Review of a minibinder against an Rrf2 family transcriptional regulator

The binder covers a mostly helical surface of an Rrf2 family transcriptional regulator from Candidatus Sungbacteria, where a patch of isoleucine and leucine side chains lies among basic and acidic residues. It is a helical minibinder of 93 residues, and in the starting design it meets this surface mainly through its first two helices.

Target sequence: MRHSKESKGMRRKIDYAIILVDRLKRAKELFVDVSVVAHESLLPYAFLEKVAQELKRKGLLESKRGAGGGYRLAKTHRKVSTGEIINLFYRPYEVCPLLRNKKGR

Starting binder sequence: SDEELDEEIDELYDLAEYLVARGGDPEPIAYIFARIAANIAIKAGMPPEKAKKRFGKALISEKFYEKAEELLKKNGNIKDVAKELAEEFKANQ

This is the structural model for those sequences.
Amino acid sequence: MRHSKESKGMRRKIDYAIILVDRLKRAKELFVDVSVVAHESLLPYAFLEKVAQELKRKGLLESKRGAGGGYRLAKTHRKVSTGEIINLFYRPYEVCPLLRNKKGR
Amino acid sequence: SDEELDEEIDELYDLAEYLVARGGDPEPIAYIFARIAANIAIKAGMPPEKAKKRFGKALISEKFYEKAEELLKKNGNIKDVAKELAEEFKANQ
């Protein structure tokens, strides 16, 4: 059987994105320094920063330099769902499960 | 490998404990539990692509979400919650 070899780094990236976004949702309009999230979650700062930058490139986050800076959710994405975050990074290989949902109602 | 699966599960347990302890939104908590449950199923013999598909779609189901909340309210530990979710949703009925 052939199986997907999606990298552990990709799965970890998605997991960390979920953690980061959850934290930023609670800050609402405020910018949060990634170091604060890293400290609170005990996650590696460097990896969280890379995840934040990637989410910014995808338009989910915006950033601000200097004191009081960091990252926040872009205004149009304050209510982004966990499923939407997953879809930014990692898409299922198959689409066949939708057929069962259609029939199963 | 089994060692890689164990490491990933342990990391996910840590993330779950963090999210539960903060009292955060239920959505990210349910996602992490789905990830743990999928890896438990893989350890038990489910093909990885099947497990990913089955538990990756669980986040759409109100049943998975409701069950995770129910189990957390029982004051069970994270590992017990994850194992029960893996078992209950392994069959995908």

Every structure and binding outcome described here is computed, and none is measured. Each design is made from the working design, meaning the best so far, and is compared with it.

Design 1. The replacement L15V falls in helix 1 of the binder, where L15 rests against target D15, I19 and L43. Should the binder carry L15V, its affinity for the target is predicted to fall. The complex has no reliably modelled arrangement, so the valine's contacts are unknown. Valine is shorter than leucine and less at home in a helix, and it probably covers the hydrophobic patch less well. The starting sequence remains the working design.

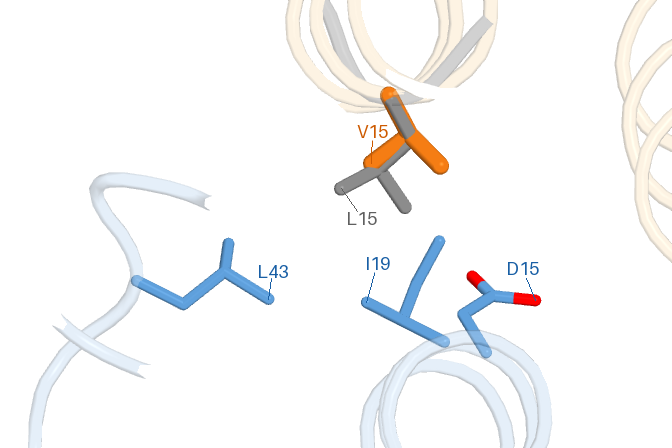
L15V laid onto the earlier pose, with the old side chain in gray, the new one in orange, and target D15, I19 and L43 in blue. Each close-up shows one of several predicted models, with close polar atoms joined by dashes; the discussion ignores those that don't recur across predictions.

Design 2. R35N replaces a helix 2 arginine that forms a salt bridge with target D15 and lies against target R11, despite their shared positive charge. Applied to this binder, R35N yields a looser predicted binder, for which no dependable placement emerges. Asparagine removes the like-charge pairing, but it is short and neutral, and losing the bridge to target D15 may cost more than that relief is worth. R35 stays.

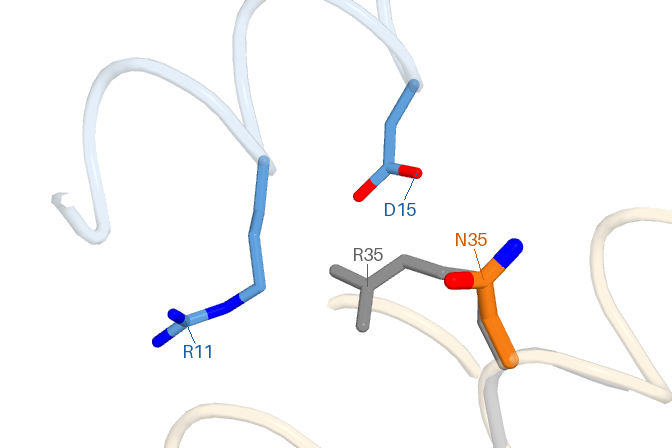
R35N laid onto the earlier pose, with target R11 and D15.

Design 3. Y18E/E27N changes both main contact helices. Binder Y18 lies against target I19, E40 and S41, while binder E27 touches target T82 and hydrogen-bonds to its backbone. With Y18E/E27N, predicted binding weakens, and the model cannot place the binder with confidence. A glutamate at position 18 gives up the aromatic ring and would bring negative charge near target E40. That is a plausible cause, although E27N may contribute too. Neither replacement is kept.

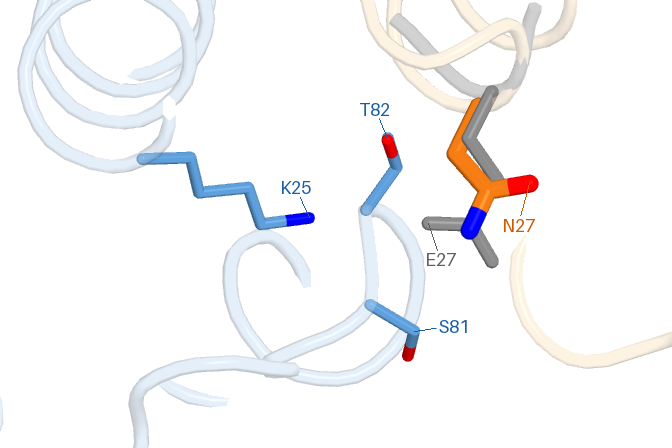
The E27N replacement, with target K25, S81 and T82.

Design 4. Y18E/K53E again replaces the tyrosine that covers target I19, E40 and S41, this time along with a helix 3 lysine that has no lasting target contact. In the prediction, the Y18E/K53E change seems to hurt, and the binding geometry is uncertain. Y18E is common to this design and the previous one, which casts suspicion on it without isolating its effect. The working design is unchanged.

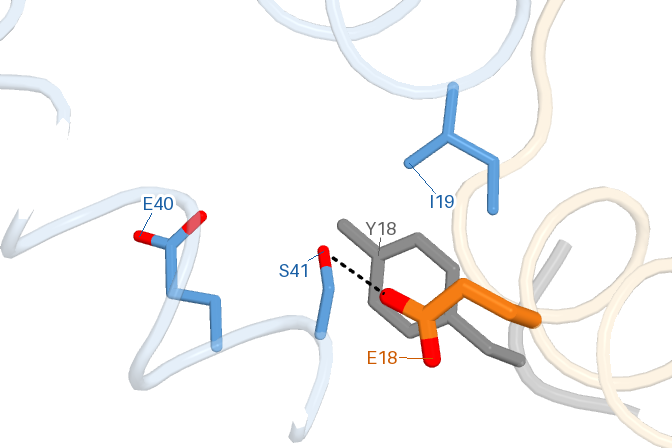
The Y18E replacement, with target I19, E40 and S41.

Design 5. G23W puts a tryptophan in the loop after helix 1, where binder G23 only grazes target R26. Should the binder carry G23W, its affinity is expected to drop. No trustworthy pose is available to explain why. Glycine allows backbone angles that other residues adopt with difficulty, so the tryptophan may strain the turn, or it may simply be too bulky. G23 is retained.

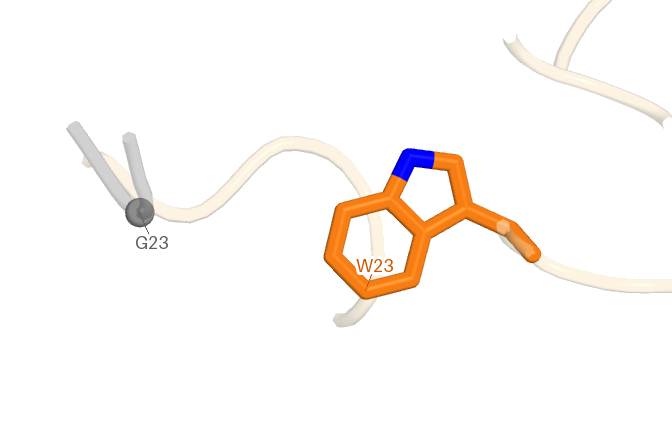
G23W laid onto the earlier pose, with no target residue near enough to be drawn.

Design 6. R22S shortens the residue at the end of helix 1, where binder R22 presses against the like-charged target R26. This replacement yields a far tighter predicted binder. S22 hydrogen-bonds to target R26, binder Y18 gains a hydrogen bond to the same arginine, and the backbone of binder D25 gains one to target D22. The likely reason is that a small neutral side chain removes the repulsion and leaves target R26 room to meet polar partners. R22S is carried forward into the working design.

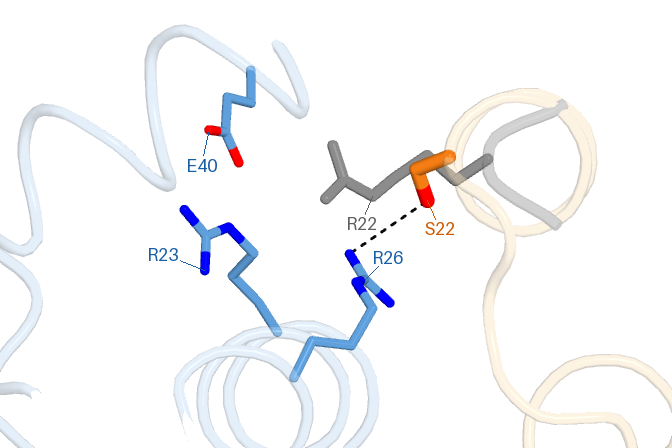
The R22S replacement, with target R23, R26 and E40.

Design 7. R35Y puts an aromatic ring in place of the binder arginine that bridges to target D15 and lies along target R11. With R35Y, modelled binding weakens sharply, and no reliable pose remains. Both a small and a large neutral side chain have now fared worse here, which suggests that the positive charge reaching target D15 matters more than bulk. The working design keeps R35.

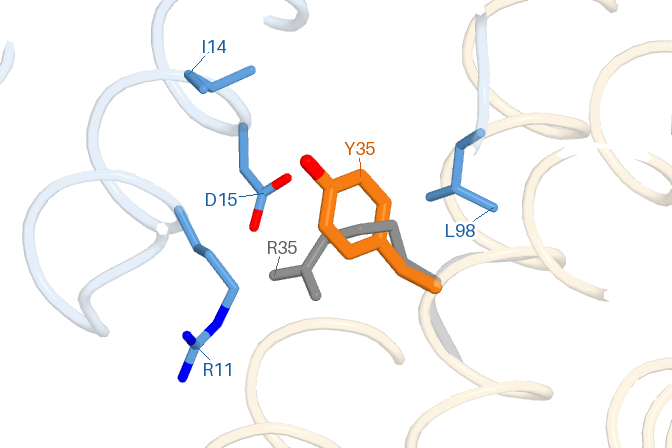
R35Y laid onto the earlier pose, with target R11, I14, D15 and L98.

Design 8. E4L/Y18Q makes two replacements in helix 1. Binder E4 only brushes target K8, whereas Y18 covers target I19, E40 and S41 and now also hydrogen-bonds to target R26. The E4L/Y18Q change seems to hurt predicted binding badly, leaving the new contacts undetermined. Glutamine is neutral, so repulsion from target E40 cannot account for every result at position 18. Loss of the ring fits them all, though a cost from E4L cannot be excluded. Both replacements are dropped.

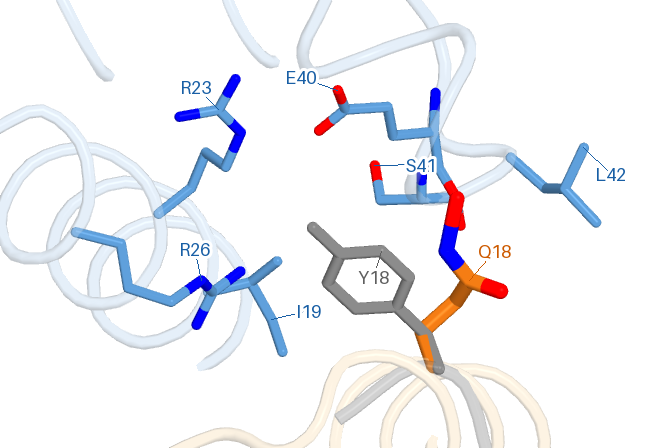
The Y18Q replacement, with target I19, R23, R26, E40, S41 and L42.

Design 9. F55Y/G56L alters neighbors in helix 3. Binder F55 has no persistent target contact, and G56 lightly touches target P97 and L98. Should the binder carry F55Y/G56L, its affinity is predicted to rise. Y55 still makes no lasting contact, and L56 only skims target C96 and L98. Elsewhere, binder P28 settles against target I18 and binder Y31 against target D15, while the backbone bond from binder D25 to target D22 is lost. The new side chains' own contacts do not explain the gain. Leucine may steady the helix better than glycine, but neither replacement is tested alone. Both join R22S in the working design.

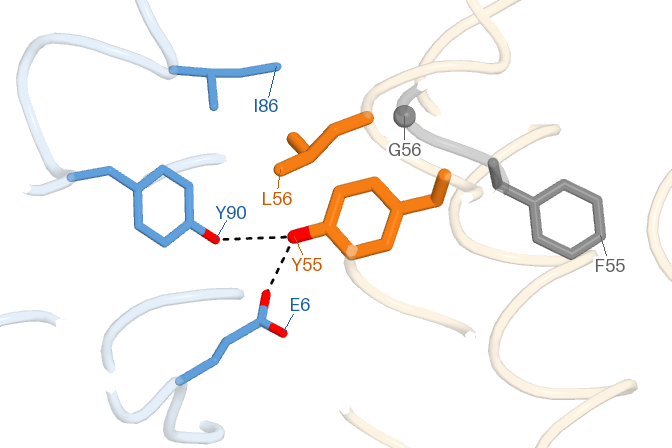
F55Y/G56L, with the old binder laid onto the new pose and target E6, I86 and Y90 drawn.

Design 10. L15Q/I32F replaces binder L15, which now sits on target I19 and L43, and I32, a helix 2 residue with no regular target contact. Applied to the working design, the pair yields a looser binder in the model. Q15 keeps target I19 but loses L43, and F32 reaches target D15 and I19. Binder D25 regains its backbone bond to target D22, while binder P28 loses target I18. A polar side chain on the hydrophobic patch probably costs more than the new ring supplies. Neither replacement is adopted.

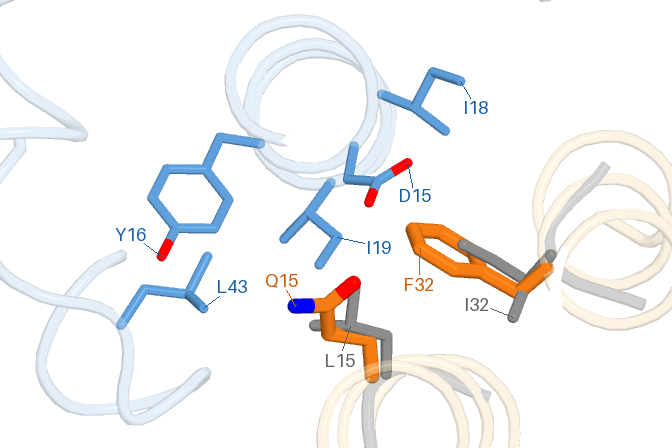
L15Q/I32F, with target D15, Y16, I18, I19 and L43.

Design 11. A38E adds a negative charge to helix 2, where binder A38 does not consistently touch the target. With A38E, computed binding weakens. E38 forms a salt bridge with target R11, but binder E8 loses its own bridge to that residue. Hydrogen bonds also appear from binder E11 to target Y16, and from the backbones of binder D25 and I60 to target D22 and K102, respectively. The new glutamate may merely compete for an arginine that already has a partner, though the contacts do not fully explain the decline. A38 stays.

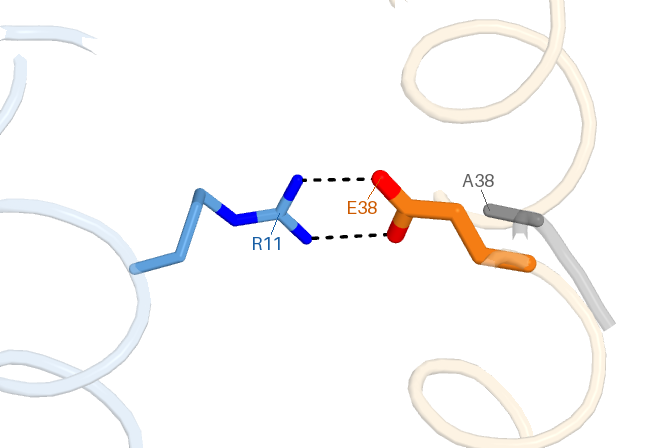
The A38E replacement, with target R11.

Design 12. L15Q, now on its own, replaces the leucine that covers target I19 and L43. The change seems to hurt greatly in the prediction. Q15 again touches target I19 without L43, and new contacts from binder E11 to target Y16 and from binder Y31 to target I14 do not make up for it. Together with L15V, this suggests that the position needs both length and hydrophobicity. The milder loss in design 10 hints that F32 partly compensates for Q15. The working design keeps L15.

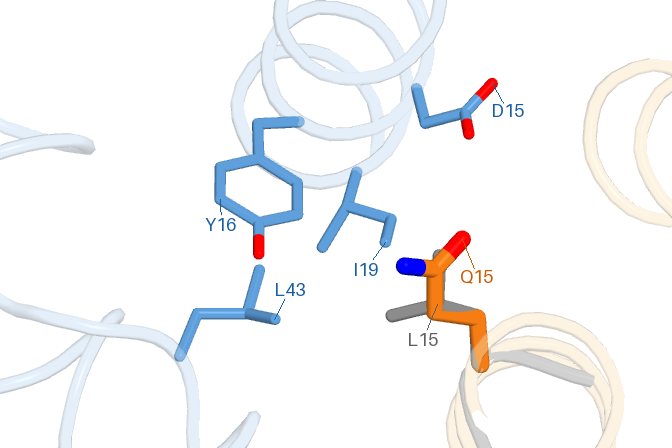
The L15Q replacement, with target D15, Y16, I19 and L43.

Design 13. P28V/I32F changes two residues in helix 2. Binder P28, near the start of the helix, fits against target I18 and D22, while I32 has no stable contact. Should the binder carry P28V/I32F, its affinity is expected to fall steeply. The binder shifts on the target, and neither new side chain holds a contact. Binder Y18 loses its hydrogen bond to target R26, and binder L19 and E27 come away from target D22 and S81, respectively. The proline may help seat the helix, but the phenylalanine could also drive the shift. Both are set aside.

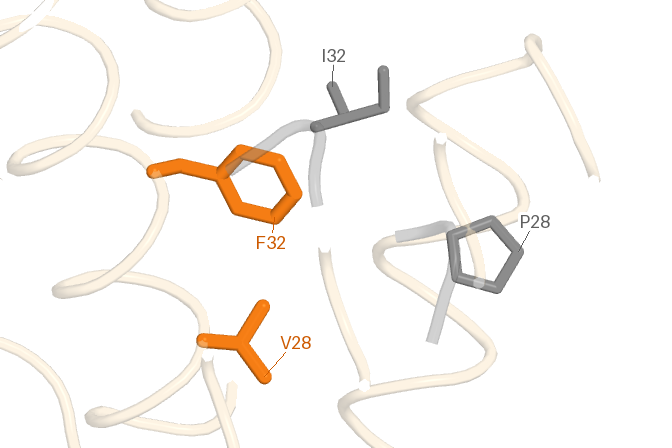
P28V/I32F, with the old binder laid onto the new pose and no target residue near enough to be drawn.

Design 14. L15Q/K52R replaces the leucine on target I19 and L43 together with binder K52, a helix 3 lysine that bridges to target E94 in the working design. The combination yields a much looser predicted binder. Q15 retains only target I19, R52 finds no regular partner, and binder E27 leaves target S81. L15Q alone already produces a large loss, so the share due to K52R is unclear, although keeping the positive charge does not preserve the bridge. Neither is carried forward.

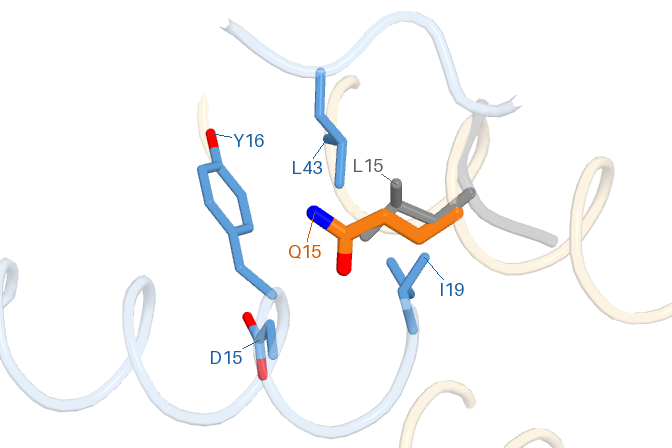
L15Q within the L15Q/K52R design, with target D15, Y16, I19 and L43.

Design 15. I32F/K52R enlarges binder I32, which has no lasting target contact, and replaces the lysine paired with target E94. With I32F/K52R, predicted binding weakens greatly. F32 lies against target D15, I18 and I19, R52 makes no bridge, and the binder moves. Binder Y18 loses its bond to target R26, and binder Y31 and Y65 lose their packing against target D15 and R105, respectively. Hydrogen bonds form from binder E11 to target Y16 and from the binder D25 backbone to target D22. The pose shifts in both designs that combine F32 with L15, so the ring may crowd an already filled interface, though the lost bridge could matter as well. The working design stands.

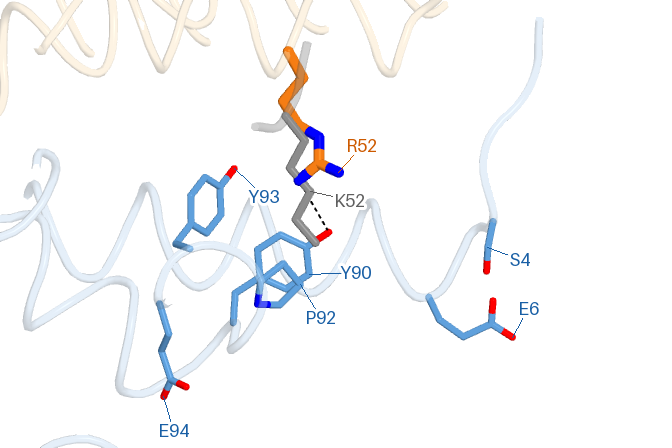
The K52R replacement, with target S4, E6, Y90, P92, Y93 and E94.

Design 16. G24I/E62L replaces a loop glycine that lightly touches target D22 and R26, and a helix 4 glutamate that forms a salt bridge with target R105. The G24I/E62L change seems to hurt modelled binding severely, and the binder cannot be placed reliably. Leucine cannot make the salt bridge, and a branched isoleucine may distort the turn, so either could be responsible. Neither is kept.

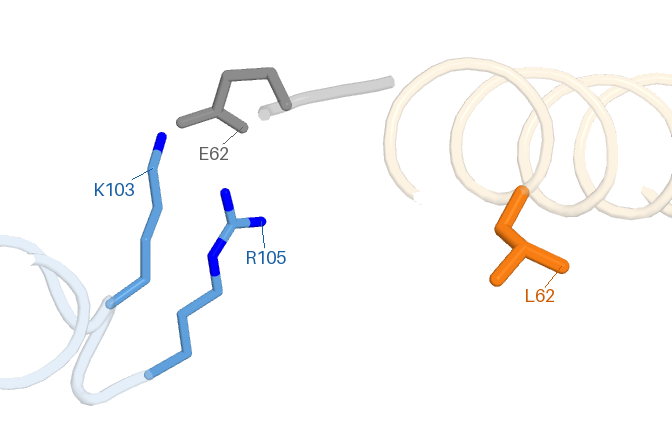
E62L laid onto the earlier pose, with target K103 and R105.

The best design overall is design 9, which carries R22S/F55Y/G56L. It is predicted to bind far better than the starting sequence, and its interface is modelled with confidence.

Final binder sequence: SDEELDEEIDELYDLAEYLVASGGDPEPIAYIFARIAANIAIKAGMPPEKAKKRYLKALISEKFYEKAEELLKKNGNIKDVAKELAEEFKANQ

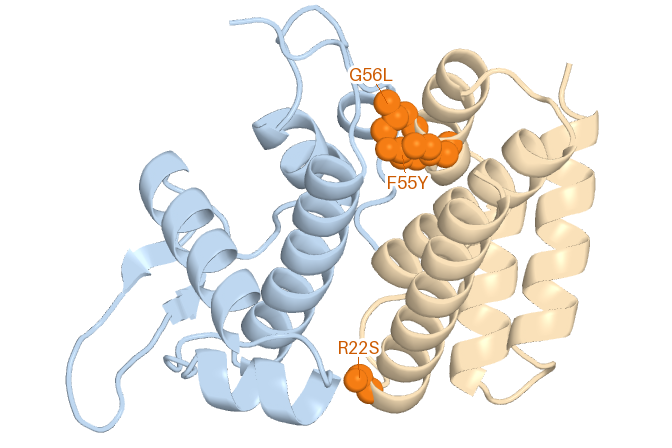
The whole final complex, with the target in pale blue, the binder in pale orange and the R22S/F55Y/G56L side chains as orange spheres.

The predictions favor a binder that covers the target's hydrophobic patch with closely fitting nonpolar and aromatic side chains. Binder L15 spans target I19 and L43, with L19 and P28 alongside on target I19 and I18. Tyrosines combine packing with hydrogen bonding: binder Y18 covers target I19 and bonds to R26, while binder Y31 covers target I18, T82 and I86 and bonds to D15. The evidence is most direct for L15, since Y18 and P28 are replaced only in pairs, and L19 and Y31 are never varied.

Around that patch, the predictions favor a small polar residue at binder position 22, facing target R26, and an arginine at position 35 for target D15. Binder E7, E8, E11 and E62 pair with target K8, R11, R12 and R105, respectively, binder K52 pairs with target E94, and binder E27 bonds to the backbone of target T82. In helix 3, Y55 and L56 are favored together despite little direct contact.

The predictions argue against an arginine facing target R26, a shorter or polar residue at binder position 15, a neutral one at 35, and a glutamate at 38 competing for target R11. With less certainty, they also discourage removing the ring at binder position 18, adding one at 32 while L15 is present, and putting bulky residues in place of the loop glycines at 23 and 24.